Binding a SUF system NifU family protein

The target is a bacterial SUF system NifU family Fe-S cluster assembly protein.

Target sequence: MALEELYQEIILDHYRHPRNKGKIEDPDIHEHATNPLCGDEIDISAKVENGVIKEVKFSGQGCSISQSSASLLTEALKGKTLEEAETFIAAFREMLAGHELPEDTGIDFGELEALRGVTKFPARLKCATLAWNTAQEAIKAFEKTHSNH

Starting minibinder: SPSRRREELERRLELLRQLAPMPEDDLARLERQAERFRRRVEEDEDFDEEEARQVLREFAQDLEKLRAILRTIQAEIRFIERQL

Modelled complex:
């Protein structure tokens, strides 16, 4: 592939056919953020039942990397407990920092491996992490008000 | 098989044509973002010069890489078009 680094078929697919795009009416979790360097915006909303993320949606505007990353995020977090989601977000951020995870962690990034190439694009790295940082802050805010379950 | 090879080339060409607008749009967006940042630095005399230089270097690196990616995609498209 001429695009072994970042612009891969899976990124194109999520950019052209975003999963879970929209906003949840009356969400349990909601957070909005912008990338201060470029003005990209991401809005994350979710429903939580018994500590499990049941629905996740994103909206906003920005480059293909921020939008595809958000689309992938919604698929990765749906069905996880809040604790699992926080662990997964932390691991994904470590991957984008260029760190290897121990093989016995059991975390499988799947299609998210396509975003690993963003490490070669310093300004794009912030685009790739925007949705994930937004989700992390949203989960933290929810747990602060709901006793961590 | 010549038929199989032609089908593979046609599929590759279609993928590249669908793919090319994505980095092309990102490049245009990044160019506008870099220009907006330069103007912001000019208008704010208190902006940290070293911080501004670092951000501009990051923009320049990404712009160079995106332009290279687009050149590669277009060259491959042209090559395949000549084979078909």
């Amino acid at each position: 592939m001429a695009l072994e680094e970042l612009y891969q078929e899976i990124i194109l697919d999520h950019y052209r056919h975003p999963r879970n795009k929209g906003k949840i009416e009356d969400p349990d979790i909601h957070e909005h953020a912008t990338n201060p360097l470029c003005g990209d915006e991401i809005d994350i909303s979710a429903k939580v039942e018994n500590g499990v993320i049941k629905e996740v949606k994103f909206s906003g505007q920005g480059c293909s990397i921020s939008q595809s990353s958000a689309s992938l995020l919604t698929e990765a977090l749906k069905g996880k407990t809040l604790e699992e989601a926080e662990t997964f977000i932390a691991a994904f951020r470590e991957m984008l920092a260029g760190h290897e995870l121990p093989e016995d962690t059991g975390i499988d990034f799947g299609e998210l491996e396509a975003l690993r190439g963003v490490t070669k694009f310093p300004a794009r790295l912030k685009c790739a992490t925007l949705a994930w940082n937004t989700a992390q802050e949203a989960i933290k805010a929810f747990e602060k008000t709901h006793s961590n379950h | 098989s010549p038929s199989r090879r032609r089908e593979e080339l046609e599929r590759r060409l279609e993928l590249l044509r669908q793919l090319a607008p994505m980095p092309e749009d990102d490049l245009a967006r990044l160019e506008r973002q870099a220009e907006r940042f330069r103007r912001r630095v000019e208008e704010d005399e208190d902006f940290d010069e070293e911080e501004a230089r670092q951000v501009l270097r990051e923009f320049a690196q990404d712009l160079e890489k995106l332009r290279a990616i687009l050149r590669t995609i277009q060259a491959e498209i042209r090559f395949i078009e000549r084979q078909l």

All structures and binding changes here are computed predictions, not measurements.

The first variant changes Q to E at position 33, in the binder's first helix, where glutamine touches target C38 and hydrogen bonds to its backbone. It ranks better and becomes the working design. Glutamate loses that bond and sits near the target's negative D40, but its new salt bridge with target R124 probably outweighs both costs.

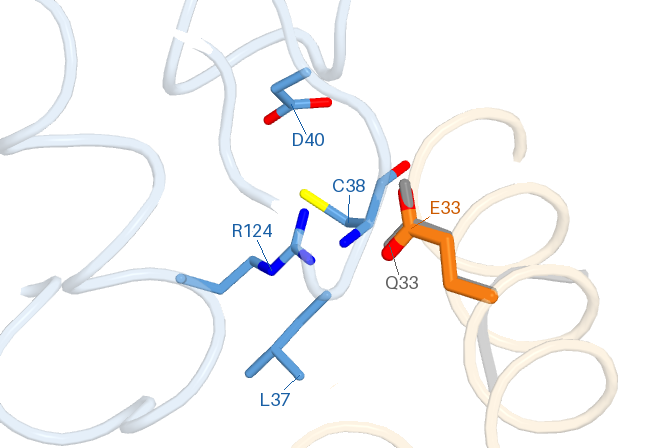
Q to E at position 33 near target C38, D40 and R124, with the old side chain gray, the new one orange and the target blue. These views use one predicted model apiece and draw its polar contacts as dashes; the text goes by what most predictions agree on, which may be fewer bonds.

Next come R to Y at position 29, L to M at 30 and F to H at 37. The old residues respectively contact target G62 and C63, graze A123 and R124, and rest against L37. The rank is about the same, so the working design stays. Y29 hydrogen bonds to target D40 and M30 meets R124, while H37 has little contact with target L37. Gains and losses may cancel.

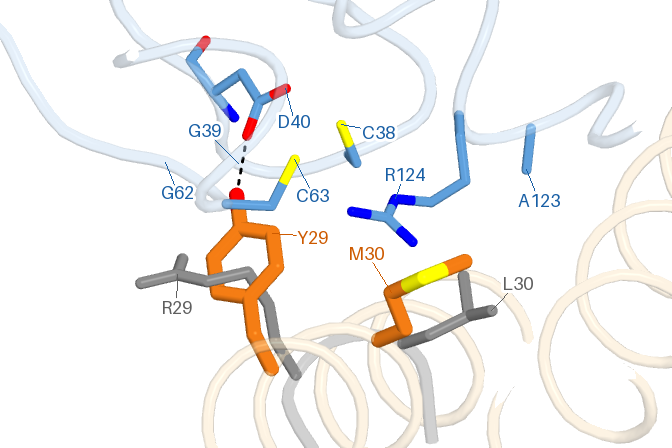
R to Y at position 29 and L to M at 30, near target D40, C63 and R124.

Another variant combines S to E at position 3, away from the interface, P to Q at 23, against target Y7, and R to K at 29, against target G62 and C63. Predicted binding is weaker. Q23 hydrogen bonds to target Y7 and K29 pairs with D40, but binder M22 loses target I11 and E33 loses its salt bridge, which may cost more.

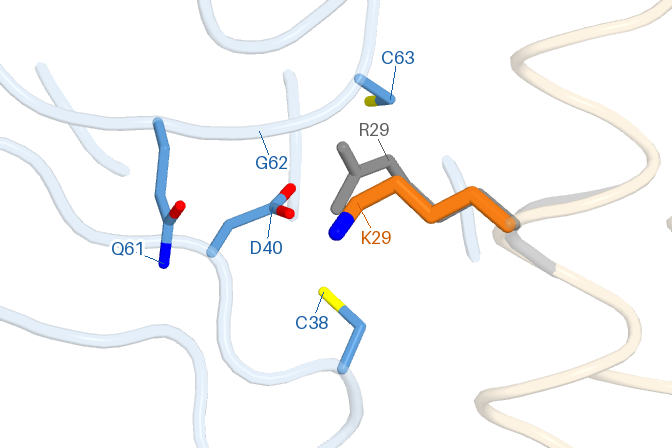
R to K at position 29, near target D40, G62 and C63.

In the second helix, E to L at position 58 accompanies D to E at 62 and L to F at 66. E58 touches target P122 and pairs with K126, D62 hydrogen bonds to the backbone of target A123 and R124, and L66 contacts target Y7. The variant ranks far lower and cannot be placed reliably. Aspartate's short reach may matter, though no single change can be blamed.

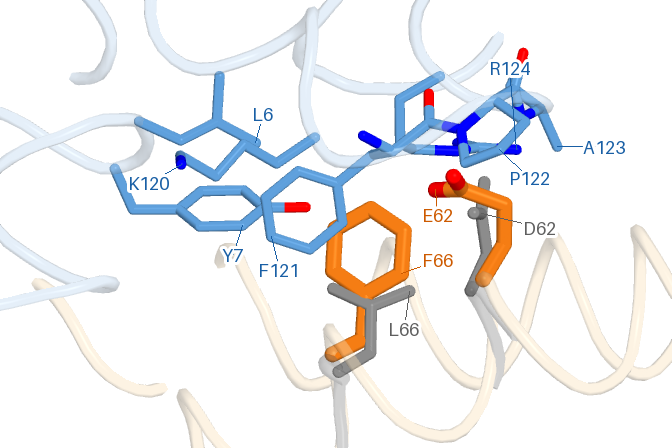
D to E at position 62 and L to F at 66, overlaid on the earlier pose near target Y7, F121 and A123.

Q to M at position 18 replaces a residue whose backbone hydrogen bonds to target R16. The change is predicted to be tolerated, without gain, and is not kept. The bond survives, as it needs no particular side chain, and added contact with target L12 apparently contributes little.

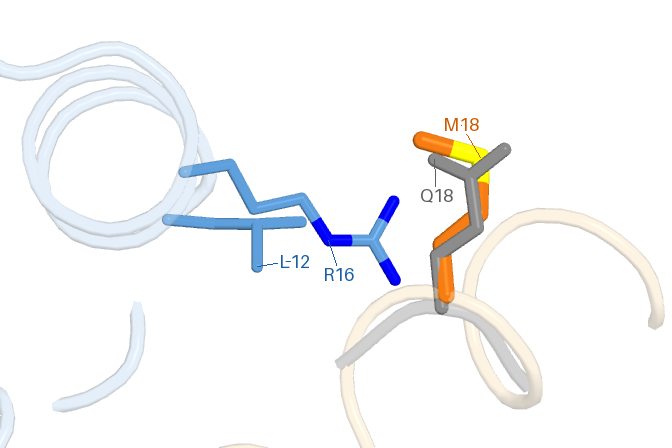
Q to M at position 18, near target L12 and R16.

Now L to S at position 16 joins E to L at 33 and D to M at 62. L16 grazes target L3, E33 pairs with target R124, and D62 bonds to the target backbone. The variant ranks far worse, with no dependable placement. Greasy side chains cannot replace the polar bonds of these acids, a plausible cause.

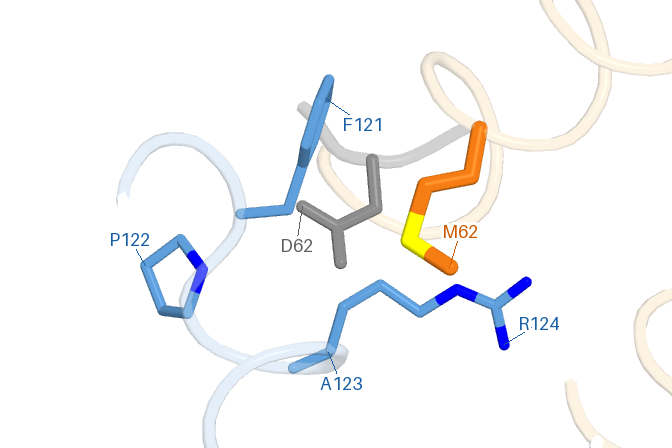
D to M at position 62, near target F121, P122, A123 and R124.

The next changes are D to H at position 25, F to Y at 37 and F to Y at 59. Of the old residues, only F37 steadily touches the target, at L37. The modelled interaction gets stronger, and all three are carried forward. H25 hydrogen bonds to the backbone of target G62 and touches C63, Y37 keeps its contact, and Y59 reaches target A123. Binder D26 takes over the R124 salt bridge from E33. Recruiting idle positions probably helps, though the credit cannot be divided.

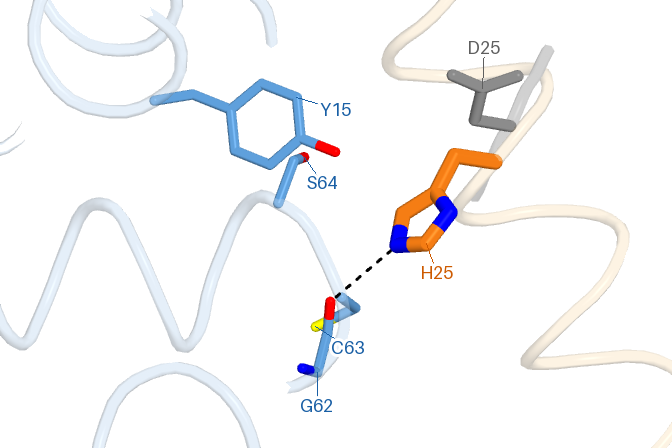
D to H at position 25, near target G62, C63 and S64.

D to N at position 26 comes with R to H at 29 and E to S at 33. The old residues form salt bridges with target R124, D40 and K126, respectively, and D26 also hydrogen bonds to target Y7 and S64. Predicted binding is far weaker, and the binder's position is uncertain. Removing so much complementary charge at once is the likely problem.

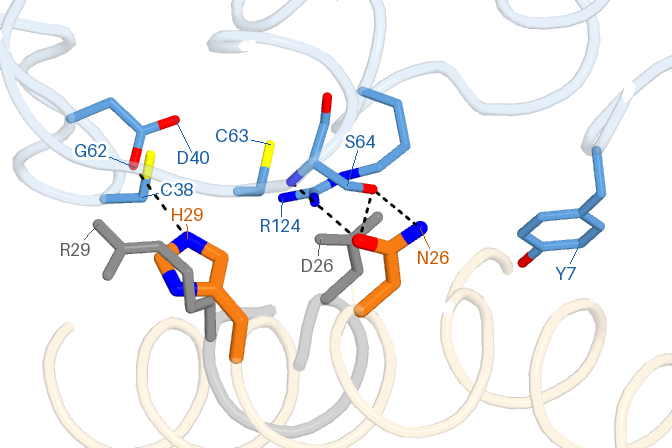
D to N at position 26 and R to H at 29, near target D40, S64 and R124.

Consider M to W at position 22, E to D at 33 and I to A at 73. M22 nestles among target Y7, I11, L12, Y15 and S64, E33 pairs with target K126, and I73 touches target L3. This variant ranks far lower. W22 reaches target R16 but loses I11, suggesting a poor fit for the bulky ring. The shorter D33 loses the salt bridge and lies near target D40, while A73 hardly reaches L3.

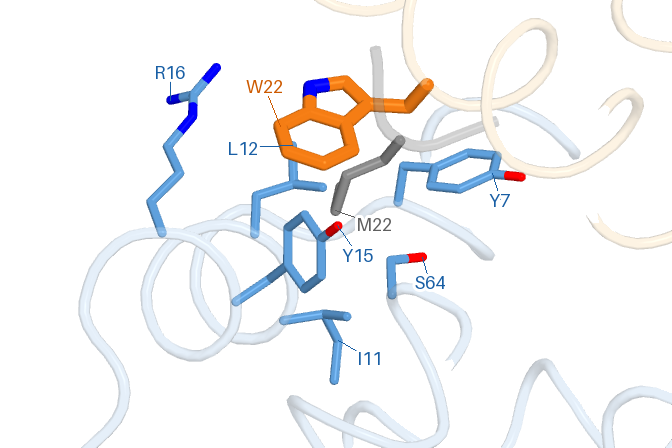
M to W at position 22, near target I11, L12, Y15 and R16.

The following variant has R to Q at position 17, P to Y at 23 and R to H at 29. R17 has no steady partner, P23 touches target Y7, and R29 bonds to target D40 and the C38 backbone. It ranks higher and becomes the working design. Y23 hydrogen bonds to target Q8, H29 keeps both of those partners through hydrogen bonds, and Q17 stays free. Binder R12 also gains a salt bridge with target E5, and L19 meets Q8. Replacing proline may favor the helix too. Histidine is evidently acceptable here, so the earlier drop with H29 more likely reflects the changes at 26 and 33.

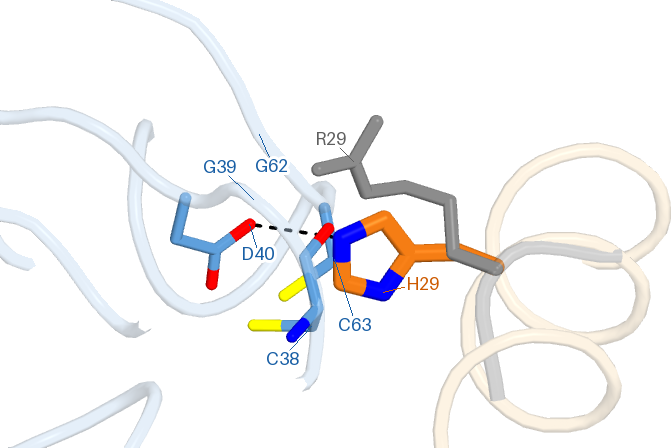
R to H at position 29, near target C38, D40 and C63.

E to N at position 58 alters a residue resting against target P122. Predicted binding is essentially unchanged, and E58 stays. Asparagine keeps the contact, suggesting that charge is dispensable here.

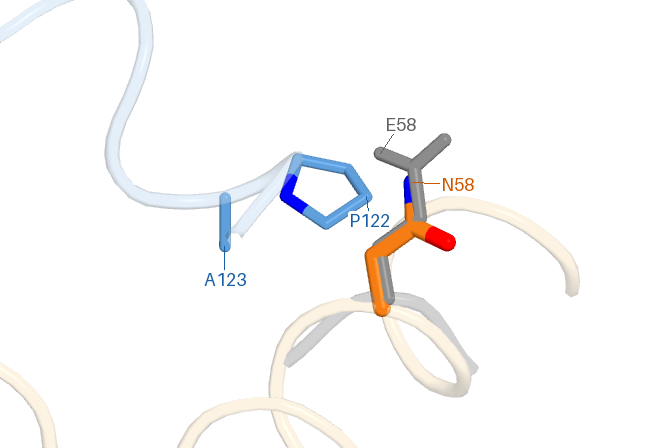
E to N at position 58, near target P122 and A123.

E to D at position 58 shortens the same neighbor of target P122. It ranks about level and is not adopted. Aspartate also reaches the proline, so length seems to matter little.

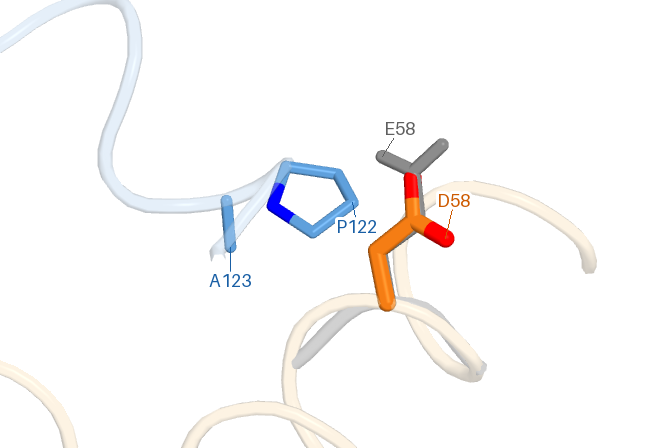
E to D at position 58, near target P122 and A123.

Next are M to V at position 22, R to M at 36 and K to I at 65. M22 contacts target I11, L12, Y15 and S64, while R36 and K65 hydrogen bond to the backbone of target L37 and K120, respectively. The modelled interaction gets much weaker. Valine misses I11 and S64, and both backbone bonds vanish. Shorter reach and lost hydrogen bond donors could each contribute.

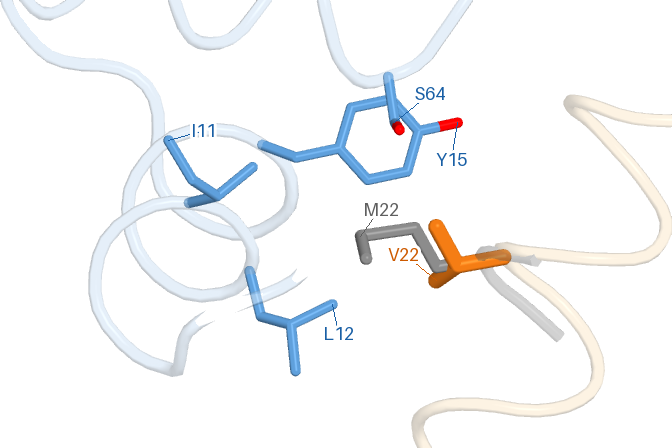
M to V at position 22, near target I11, L12, Y15 and S64.

H to Y at position 29 is combined with Y to W at 59 and I to Y at 69. H29 bonds to target C38 and D40, Y59 touches target A123, and I69 grazes target F121. The variant ranks far worse. Y29 bonds to target G39 and D40, W59 moves to L37, and Y69 bonds to E4. The binder shifts, losing its hold on target E5 and I11. Since Y29 appeared earlier without a net penalty, the larger second-helix rings are likelier causes.

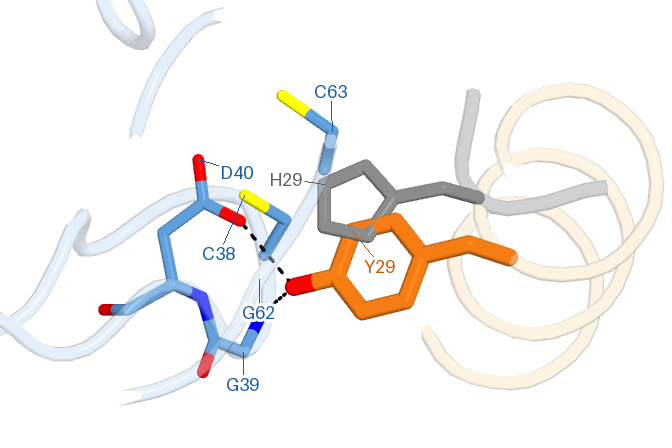
H to Y at position 29, near target G39, D40 and C63.

I to M at position 69 is then tried alone, at that light contact with target F121. It is predicted to be damaging. Methionine meets F121 more fully, but binder R12, L19 and M22 lose target E5, Q8 and I11, respectively. A local gain seems to unsettle the other helix.

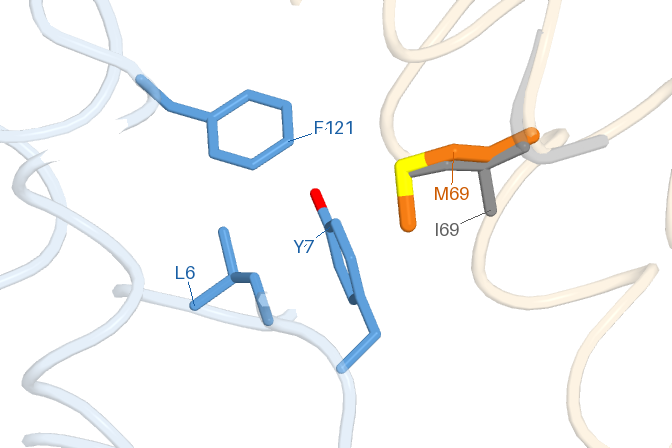
I to M at position 69, near target Y7 and F121.

Q to I at position 18 joins E to A at 33 and D to W at 62. Q18 touches target L12 and R16, E33 pairs with target K126, and D62 bonds to the backbone of target A123. The rank is far lower, and no reliable arrangement emerges. Both acids are again lost, and tryptophan may crowd the target loop.

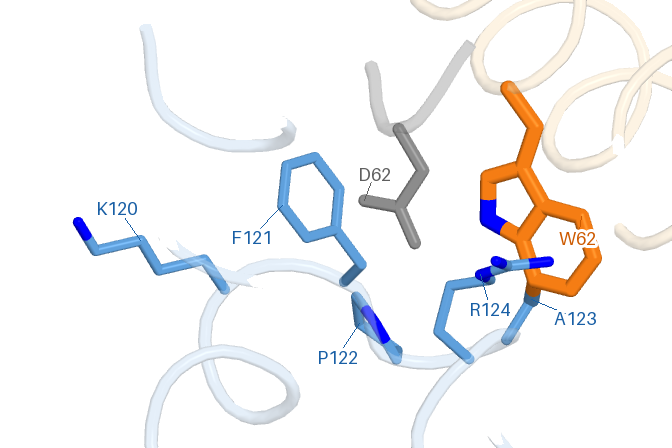
D to W at position 62, near target F121, P122 and A123.

Y to T at position 23 comes with L to D at 30 and L to Q at 66. The old residues hydrogen bond to target Q8, touch R124 and touch F121, respectively. Predicted binding is much weaker. D30 gains a salt bridge with target R124, but T23 and Q66 contact target Y7 in place of Q8 and F121, and M22 loses I11. The new polar bonds apparently cannot make up for these losses.

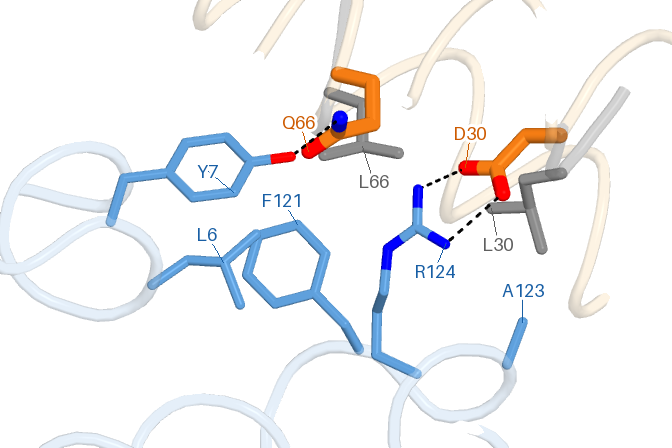
L to Q at position 66 and L to D at 30, near target Y7, F121 and R124.

The best design is the working design carrying Q17, Y23, H25, H29, E33, Y37 and Y59. It ranks far better than the start, with a confidently predicted interface.

Final sequence: SPSRRREELERRLELLQQLAPMYEHDLAHLEREAERYRRRVEEDEDFDEEEARQVLREYAQDLEKLRAILRTIQAEIRFIERQL

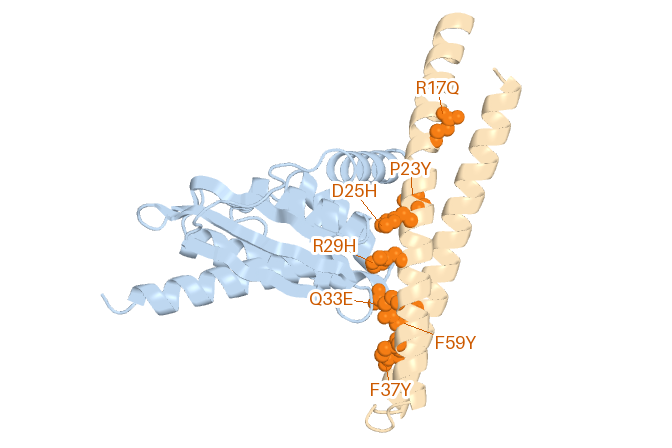
The final complex, with the target pale blue, the binder pale orange and side chains that differ from the start as orange spheres.

The predictions favor a flexible hydrophobic methionine at binder position 22, against target I11, L12 and Y15, and acids at 26 and 33, facing target R124 and K126. They favor aspartate at 62 beside the backbone of target A123, and hydrogen-bonding side chains at 23, 25, 29, 36 and 65, reaching target Q8, G62, D40, L37 and K120. Tyrosines at 37 and 59 and leucine at 66 cover target L37, A123 and F121. Most of this evidence comes from combined changes, whereas single changes show some freedom at 18 and 58.

The predictions argue against stripping charge from 26 or 33, replacing D62 or M22, and substituting methionine or tyrosine for I69. A new contact is no guarantee of a better rank, especially when it comes with losing the hold on target I11.